# Side-chain choices in a minibinder against Mediator subunit 11

The starting design was a helical, 76-residue minibinder lying against the helices of its target, Mediator of RNA polymerase II transcription subunit 11.

Target sequence: MTSPTENRLKQLESIENDIANVVLNAGRAVSELSEEKPNEHLTEHYTRQFLKTLEKVEKSLTEQINYLSQVATGQPHEGSSYSAQKDAQMAIHRQDHIKSELNELKTICES

Starting design: MDRVERLRRSYGLARGLGIAGITAFLNADEPDWREEYEARVRELVERYGDPDARDLVEAFYEEVIRRAERRRRRSA

Computed backbone of the complex, before any changes:
Amino acid sequence: MTSPTENRLKQLESIENDIANVVLNAGRAVSELSEEKPNEHLTEHYTRQFLKTLEKVEKSLTEQINYLSQVATGQPHEGSSYSAQKDAQMAIHRQDHIKSELNELKTICES
Amino acid sequence: MDRVERLRRSYGLARGLGIAGITAFLNADEPDWREEYEARVRELVERYGDPDARDLVEAFYEEVIRRAERRRRRSA
């Protein structure tokens, strides 16, 4: 059984791998877009995977930041701080903006 | 804390590179698409500068340029 510290380290490693997947899915979307006859299904798939992985990473990073804020206050459990709540709201706003931009680009690509 | 901050910077870089690459290719018909793409990549490197990610940034940048130039030649 791993220790709580080792579990935190495994969570950080998973985030790192997900970040690499963000780049991979973006590259695969570009690769499909560069084809003479781009496959619309594959392009949409990789673009949606790029967005999905972005959401996963943003959520996971926000959880890590919130945890560190609680540890810094000496209360590693829940207990929202203004800073953590603000970061979550900013993450949600950024995520919606990215989805809107990529959806517009996807529409342009399909036309 | 240090690792969390590095991951946050890597995430910003990965997000920015992905958006910039897709956008650059979709805008390859625009006269200044390459200069705009290069400016965005340069800004990302300055903001998130990570020596470990330098090779990835350069490889991704060159691949986008290569594919966009290939598409332009077919259109011409």
């Amino acid at each position: 059984m791993t220790s709580p510290t080792e579990n935190r380290l495994k969570q950080l490693e998973s985030i790192e791998n997900d970040i690499a997947n963000v780049v991979l899915n973006a590259g695969r979307a570009v690769s499909e877009l560069s084809e003479e006859k781009p496959n619309e299904h594959l392009t949409e798939h990789y673009t949606r995977q790029f967005l999905k992985t972005l959401e996963k990473v943003e959520k996971s990073l926000t959880e890590q930041i919130n945890y560190l804020s609680q540890v810094a206050t000496g209360q590693p459990h829940e207990g929202s701080s203004y800073s953590a709540q603000k970061d979550a709201q900013m993450a949600i706003h950024r995520q919606d903006h990215i989805k809107s931009e990529l959806n517009e680009l996807k529409t342009i690509c399909e036309s | 804390m240090d690792r969390v901050e590095r991951l946050r910077r890597s995430y910003g870089l990965a997000r920015g590179l992905g958006i910039a690459g897709i956008t650059a290719f979709l805008n390859a018909d625009e006269p200044d698409w390459r200069e705009e793409y290069e400016a965005r990549v340069r800004e990302l490197v300055e903001r998130y500068g990570d020596p470990d990610a330098r090779d990835l940034v350069e490889a991704f940048y060159e691949e986008v340029i290569r594919r966009a130039e290939r598409r332009r030649r077919r259109s011409a």

The binder's first helix laid Leu7, Tyr11, Ile22 and Phe25 along a largely hydrophobic surface, while its third helix reached from target Val23 to the polar stretch ending at Glu36. All structures were predicted, and all effects on binding were computed from those models rather than measured. Each trial mutated the best design so far and was compared with it.

## Trial 1

With p.Phe25Trp/p.Arg67Asn, predicted affinity was lower. Binder Phe25 had rested against target Leu33 and Ser34, and binder Arg67 had hydrogen-bonded to target Ser31 and Ser34. Tryptophan may have been too bulky, but the variant could not be placed reliably, leaving the cause uncertain.

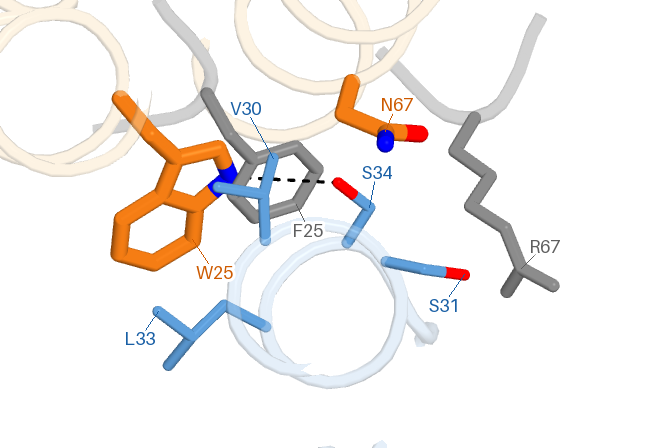
Mutations p.Phe25Trp/p.Arg67Asn near target Val30, Ser31, Leu33 and Ser34, with old side chains gray, new ones orange and target residues blue. In every panel, a dashed line is a polar contact in that particular model; the discussion ignores those that don't recur across predictions.

## Trial 2

The pair p.Arg67Ala/p.Arg70Lys was predicted to stabilize the complex and was carried forward. In the binder's third helix, Ala67 gave up arginine's hydrogen bonds and settled against target Val30. Binder Lys70 formed a salt bridge with target Glu35, where arginine had lacked a steady partner. Either the nonpolar contact or the charge pairing could have helped.

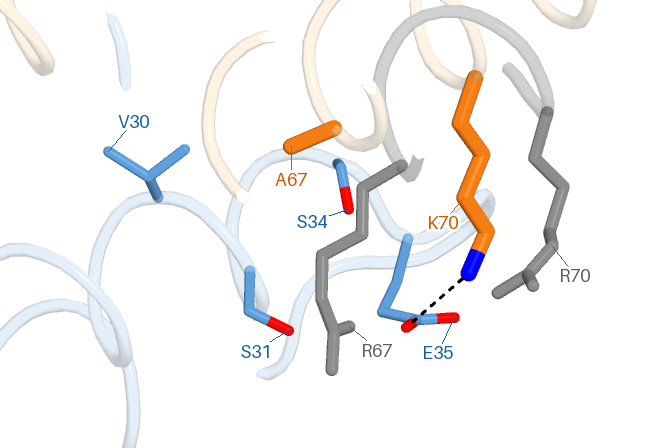
Mutations p.Arg67Ala/p.Arg70Lys beside target Val30, Ser31, Ser34 and Glu35.

## Trial 3

Predicted affinity was essentially unchanged by p.Leu56Arg/p.Lys70Arg, which was not kept. Binder position 56 lost its contact with target Val23, while Arg70 preserved the bridge to target Glu35 and added a hydrogen bond to Ser34. Loss and gain may have cancelled.

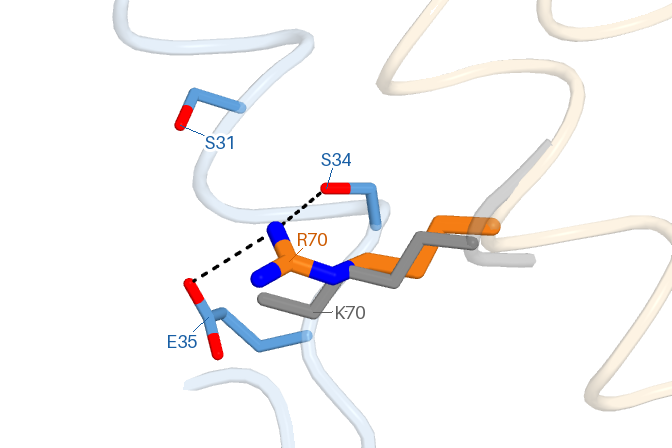
Mutation p.Lys70Arg with target Ser31, Ser34 and Glu35.

## Trial 4

Combining p.Ala14Leu/p.Lys70Arg gave far lower predicted affinity. Binder Ala14, in the first helix, had sat against target Val22, and the variant had no dependable placement. Since Arg70 appeared tolerable in trial 3, crowding by the larger leucine was the likelier explanation.

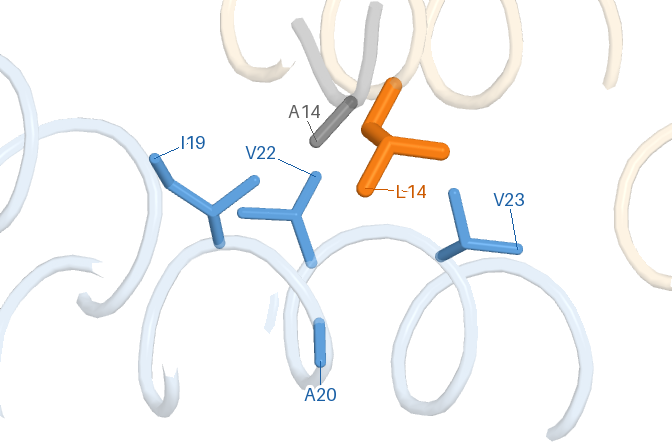
Mutation p.Ala14Leu near target Ile19, Ala20, Val22 and Val23.

## Trial 5

Mutations p.Met1Leu/p.Arg74His were predicted to destabilize the complex greatly. At opposite ends of the binder chain, Met1 had touched target Leu68 and Arg74 had touched target Glu36. Both replacements had less reach, but the model was too uncertain to show whether that mattered.

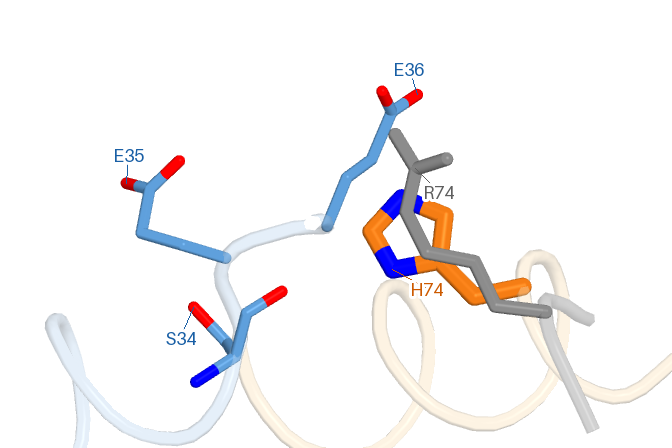
Mutation p.Arg74His beside target Ser34, Glu35 and Glu36.

## Trial 6

Predicted affinity was also far lower for p.Met1Leu/p.Leu26Met. Binder Leu26, in the first helix, had met target Ile108, and no trustworthy arrangement emerged for the more flexible methionine. Leu1 was shared with trial 5, but was never tested alone.

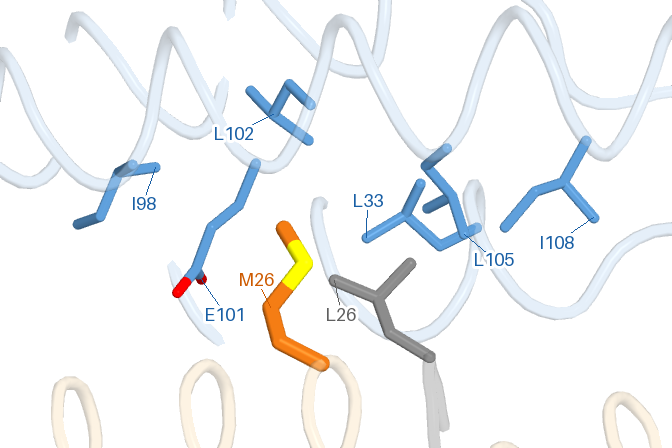
Mutation p.Leu26Met with target residues including Leu33, Leu105 and Ile108.

## Trial 7

The variant p.Tyr11Met/p.Gly18Met had much lower predicted affinity. Binder Tyr11 had nestled among target Ile19, Leu54, Val57 and Leu61 and hydrogen-bonded to Glu58. Binder Gly18 had just grazed target Ala26 and Phe50. Losing the ring and its hydroxyl, or adding bulk at the glycine, could have spoiled the fit, though the new contacts remained unresolved.

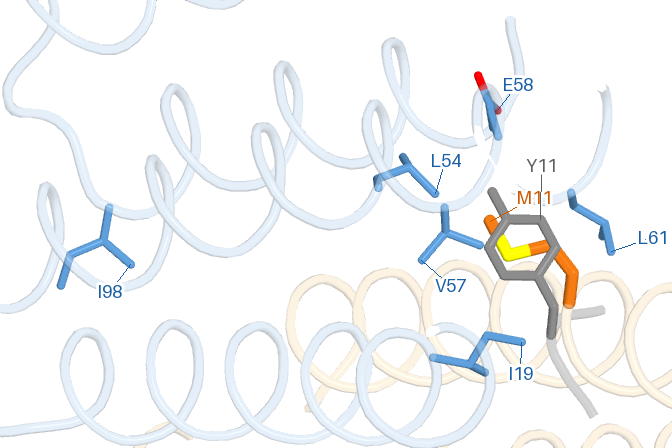
Mutation p.Tyr11Met among target Ile19, Leu54, Val57, Glu58 and Leu61.

## Trial 8

For p.Leu7Phe/p.Gly21Ile, strong destabilization was predicted. Binder Leu7 had fitted against target Leu12, Ile15, Glu16 and Ile19, while binder Gly21 had brushed target Val30. Both mutations enlarged the first helix's contact face and perhaps prevented close approach, but the variant's position was uncertain.

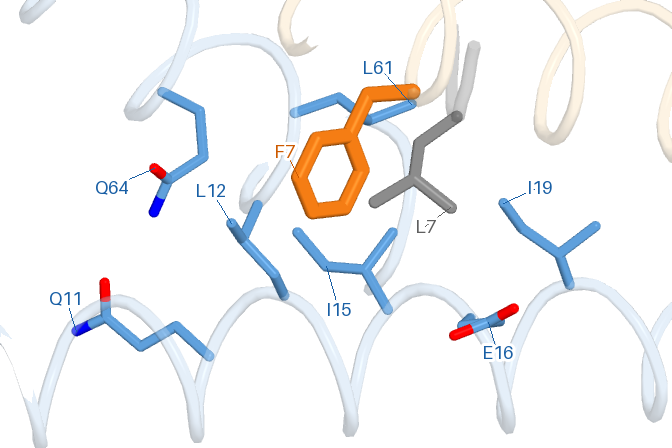
Mutation p.Leu7Phe, overlaid on the earlier design's pose, near target Leu12, Ile15, Glu16 and Ile19.

## Trial 9

With p.Asp2Ser/p.Ala53Met, predicted affinity was far higher, and both mutations were kept. In the binder's third helix, Met53 reached target Ile19, where alanine had made no lasting contact. Binder position 2, in a loop, had no steady partner before or after. Elsewhere, binder Arg8 gained a salt bridge to target Asp87, and binder Met1 left target Leu68. Added hydrophobic packing plausibly helped, although neither mutation was isolated.

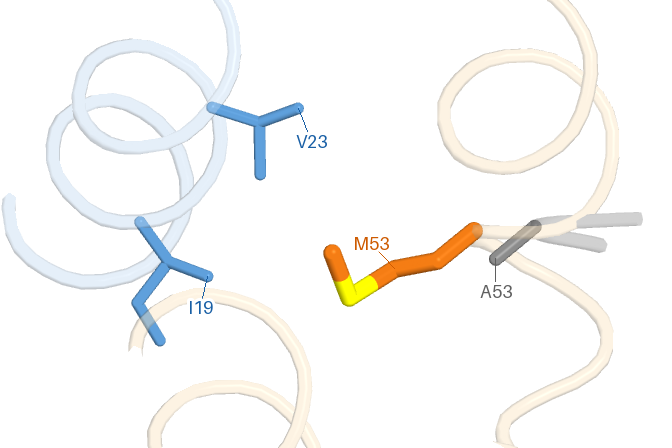
Mutation p.Ala53Met beside target Ile19 and Val23.

## Trial 10

The pair p.Leu7Tyr/p.Ile19Val was predicted to destabilize the complex severely. Binder Tyr7 hydrogen-bonded to target Glu16 but lost leucine's contact with target Ile19, and binder Arg3 lost its salt bridge to that glutamate. Binder Val19 still touched target Ile98. Together with trial 8, this suggested that aromatic rings fitted position 7 poorly.

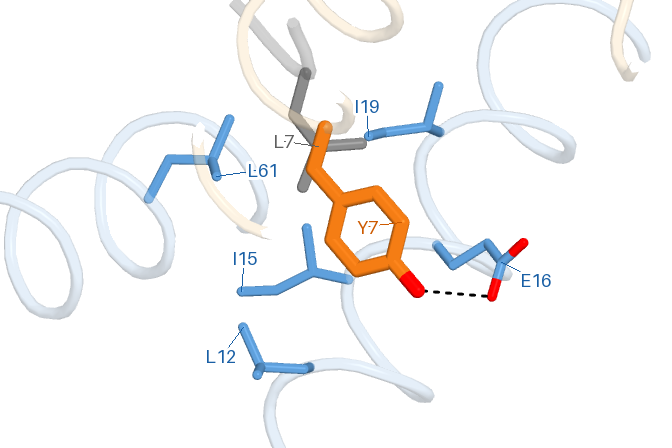
Mutation p.Leu7Tyr with target Leu12, Ile15, Glu16, Ile19 and Leu61.

## Trial 11

Predicted affinity was higher with p.Gly12Ile/p.Ile22Phe, which became the best design so far. In the binder's first helix, Ile22 had only skimmed the target, whereas Phe22 packed among target Ala26, Ala29, Val30, Phe50 and Leu105. Binder position 12 made no steady contact either way. The ring probably filled a hydrophobic pocket, though replacing glycine may also have steadied the helix.

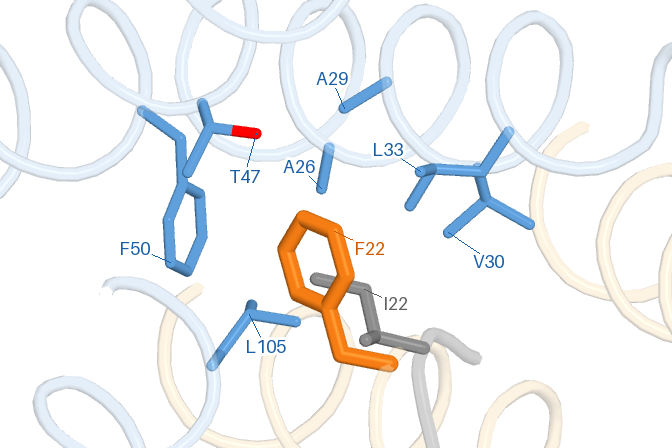
Mutation p.Ile22Phe among target Ala26, Ala29, Val30, Phe50 and Leu105.

## Trial 12

Mutations p.Phe25Met/p.Val64Asn left predicted affinity about level and were not retained. Binder Met25 covered target Val30, Leu33 and Ser34 as phenylalanine had, suggesting that this patch did not require a ring. Binder Asn64 met target Val30 more fully than valine had, without evident benefit.

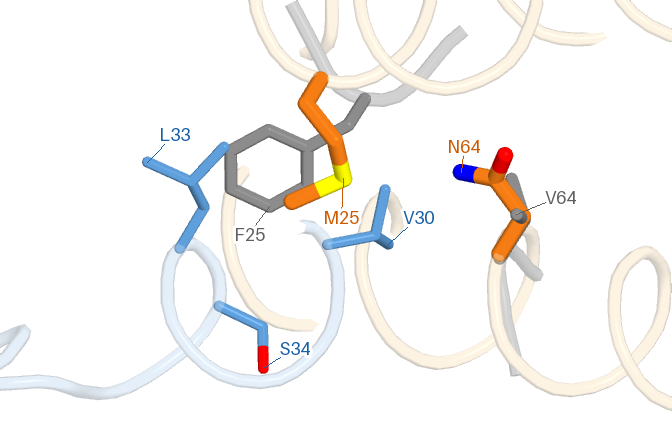
Mutations p.Phe25Met/p.Val64Asn near target Val30, Leu33 and Ser34.

## Trial 13

The combination p.Phe22Trp/p.Lys70Tyr lowered predicted affinity sharply. Binder Trp22 reached target Leu33 and Thr47 but lost Ala26, Val30 and Phe50, as though too large to sit where phenylalanine had. Binder Tyr70 stayed against target Ser34 but, being uncharged, lost the salt bridge to Glu35. Both changes could have contributed.

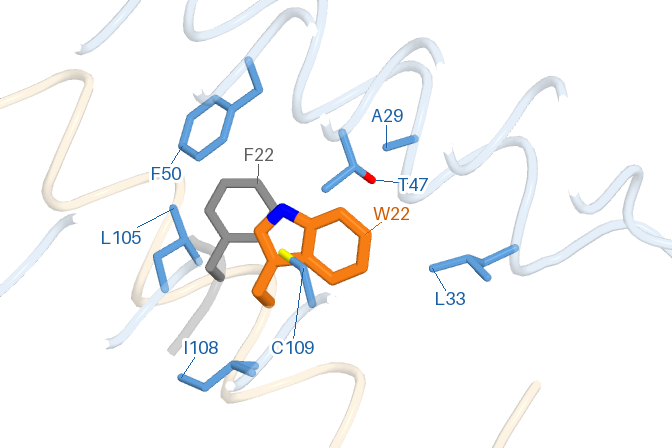
Mutation p.Phe22Trp with target Ala29, Leu33, Thr47, Phe50 and Leu105.

## Trial 14

Little change in stability was predicted for p.Ser10Arg/p.Glu63Gln, so the best design so far stood. Binder Arg10 kept contact with target Ile19 and added a salt bridge to Glu16, perhaps offset by binder Met53 leaving that isoleucine. Binder Gln63 preserved glutamate's hydrogen bond to target Ser31, which needed no charge.

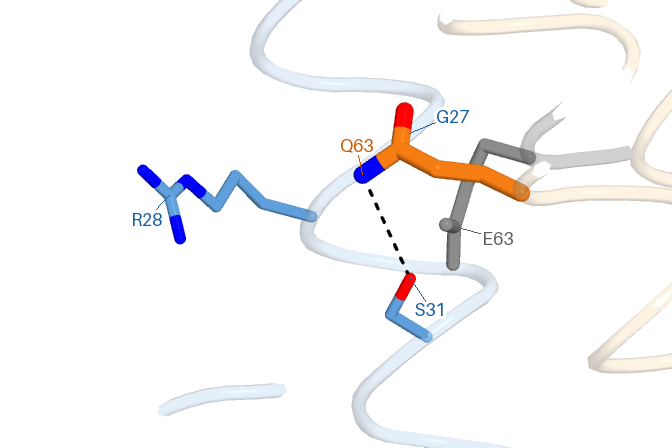
Mutation p.Glu63Gln beside target Gly27, Arg28 and Ser31.

## Trial 15

Predicted affinity was much lower for p.Ser10Val/p.Phe22Gln. Binder Gln22 lost the ring's contacts and touched only target Leu102. Binder Val10 met target Ile19 as serine had, while binder Met53 lost that contact. A polar amide in the hydrophobic pocket was the likelier cost.

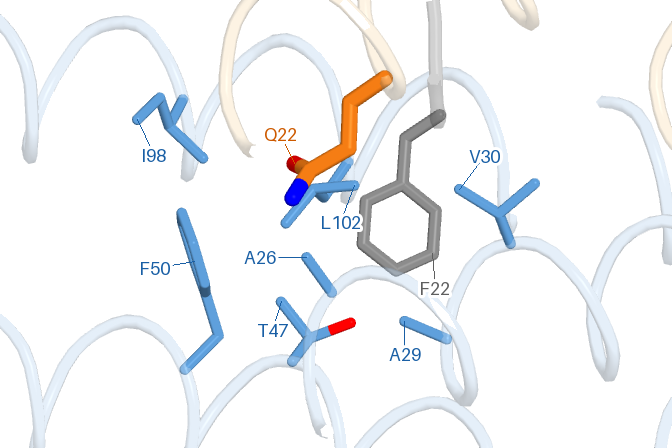
Mutation p.Phe22Gln among target Ala26, Ala29, Val30, Phe50 and Leu102.

## Trial 16

Together, p.Ala14Val/p.Leu56Phe were predicted to destabilize the complex strongly. Binder Val14 touched target Ile19 and Val23 as well as Val22, but binder Tyr11 and Met53 lost hold of that isoleucine. Binder Phe56 kept target Val23 while losing Ala20 and Leu24. The larger side chains may have disrupted closely fitted packing.

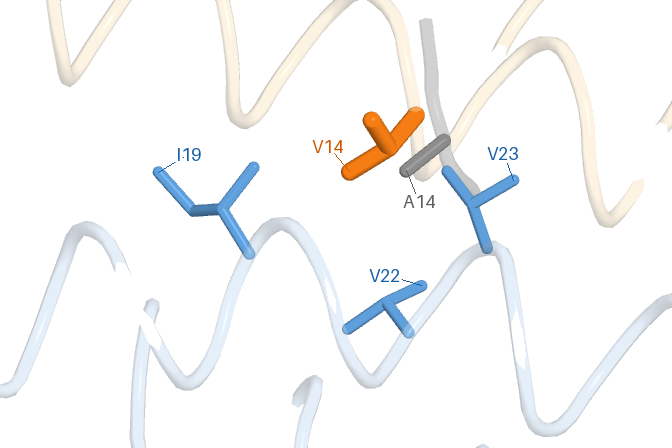
Mutation p.Ala14Val near target Ile19, Val22 and Val23.

## Trial 17

With p.Ala14Trp/p.Phe22Ile, predicted affinity was far lower. Binder Trp14 touched target Val23 instead of Val22, and binder Ile22 retained only target Phe50 from the pocket. Excess bulk at one site and underfilling at the other were both consistent with earlier trials.

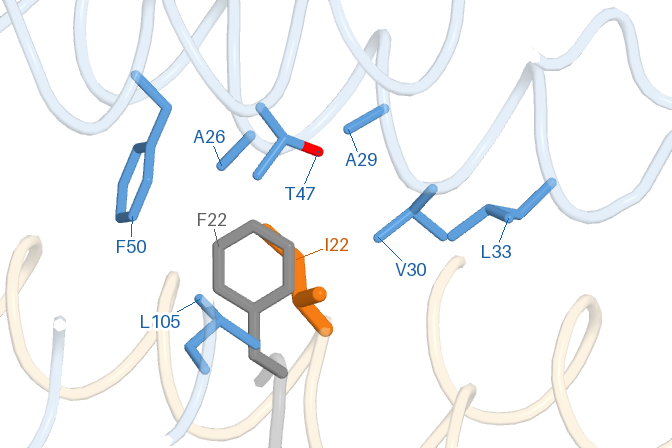
Mutation p.Phe22Ile with target Ala26, Ala29, Val30, Phe50 and Leu105.

## What this target wants from a binder

The best design overall came from trial 11. It carried p.Asp2Ser/p.Gly12Ile/p.Ile22Phe/p.Ala53Met/p.Arg67Ala/p.Arg70Lys and had a confidently modelled interface, with far higher predicted affinity than the start.

Final design: MSRVERLRRSYILARGLGIAGFTAFLNADEPDWREEYEARVRELVERYGDPDMRDLVEAFYEEVIRAAEKRRRRSA

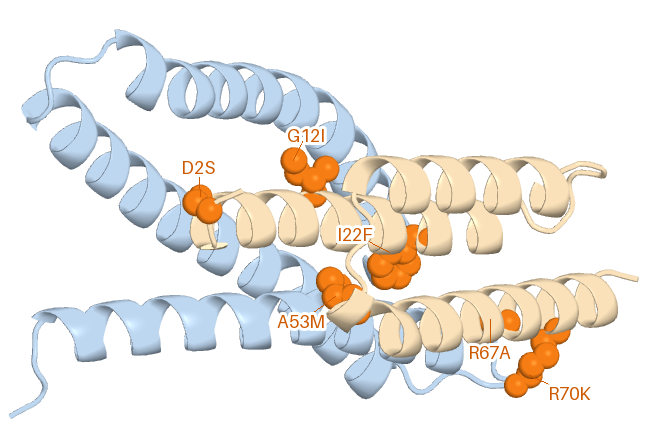
The final complex, with the target pale blue, the binder pale orange and side chains differing from the start as orange spheres.

The predictions favored a closely fitted hydrophobic face, although paired mutations left each preference an inference. On the binder's first helix, this meant aliphatic Leu7, aromatic Tyr11, small Ala14, pocket-filling Phe22 and either phenylalanine or methionine at position 25. On its third helix, they favored nonpolar Met53 and Ala67 alongside Leu56 and Phe60, a hydrogen-bonding residue at position 63 for target Ser31, and a positive charge at position 70 for target Glu35.

They disfavored variants with rings at binder position 7, larger residues at 14, or tryptophan, glutamine or isoleucine in place of Phe22. Less certainly, they also argued against adding bulk at binder Gly18 and Gly21, where the first helix passed close to the target.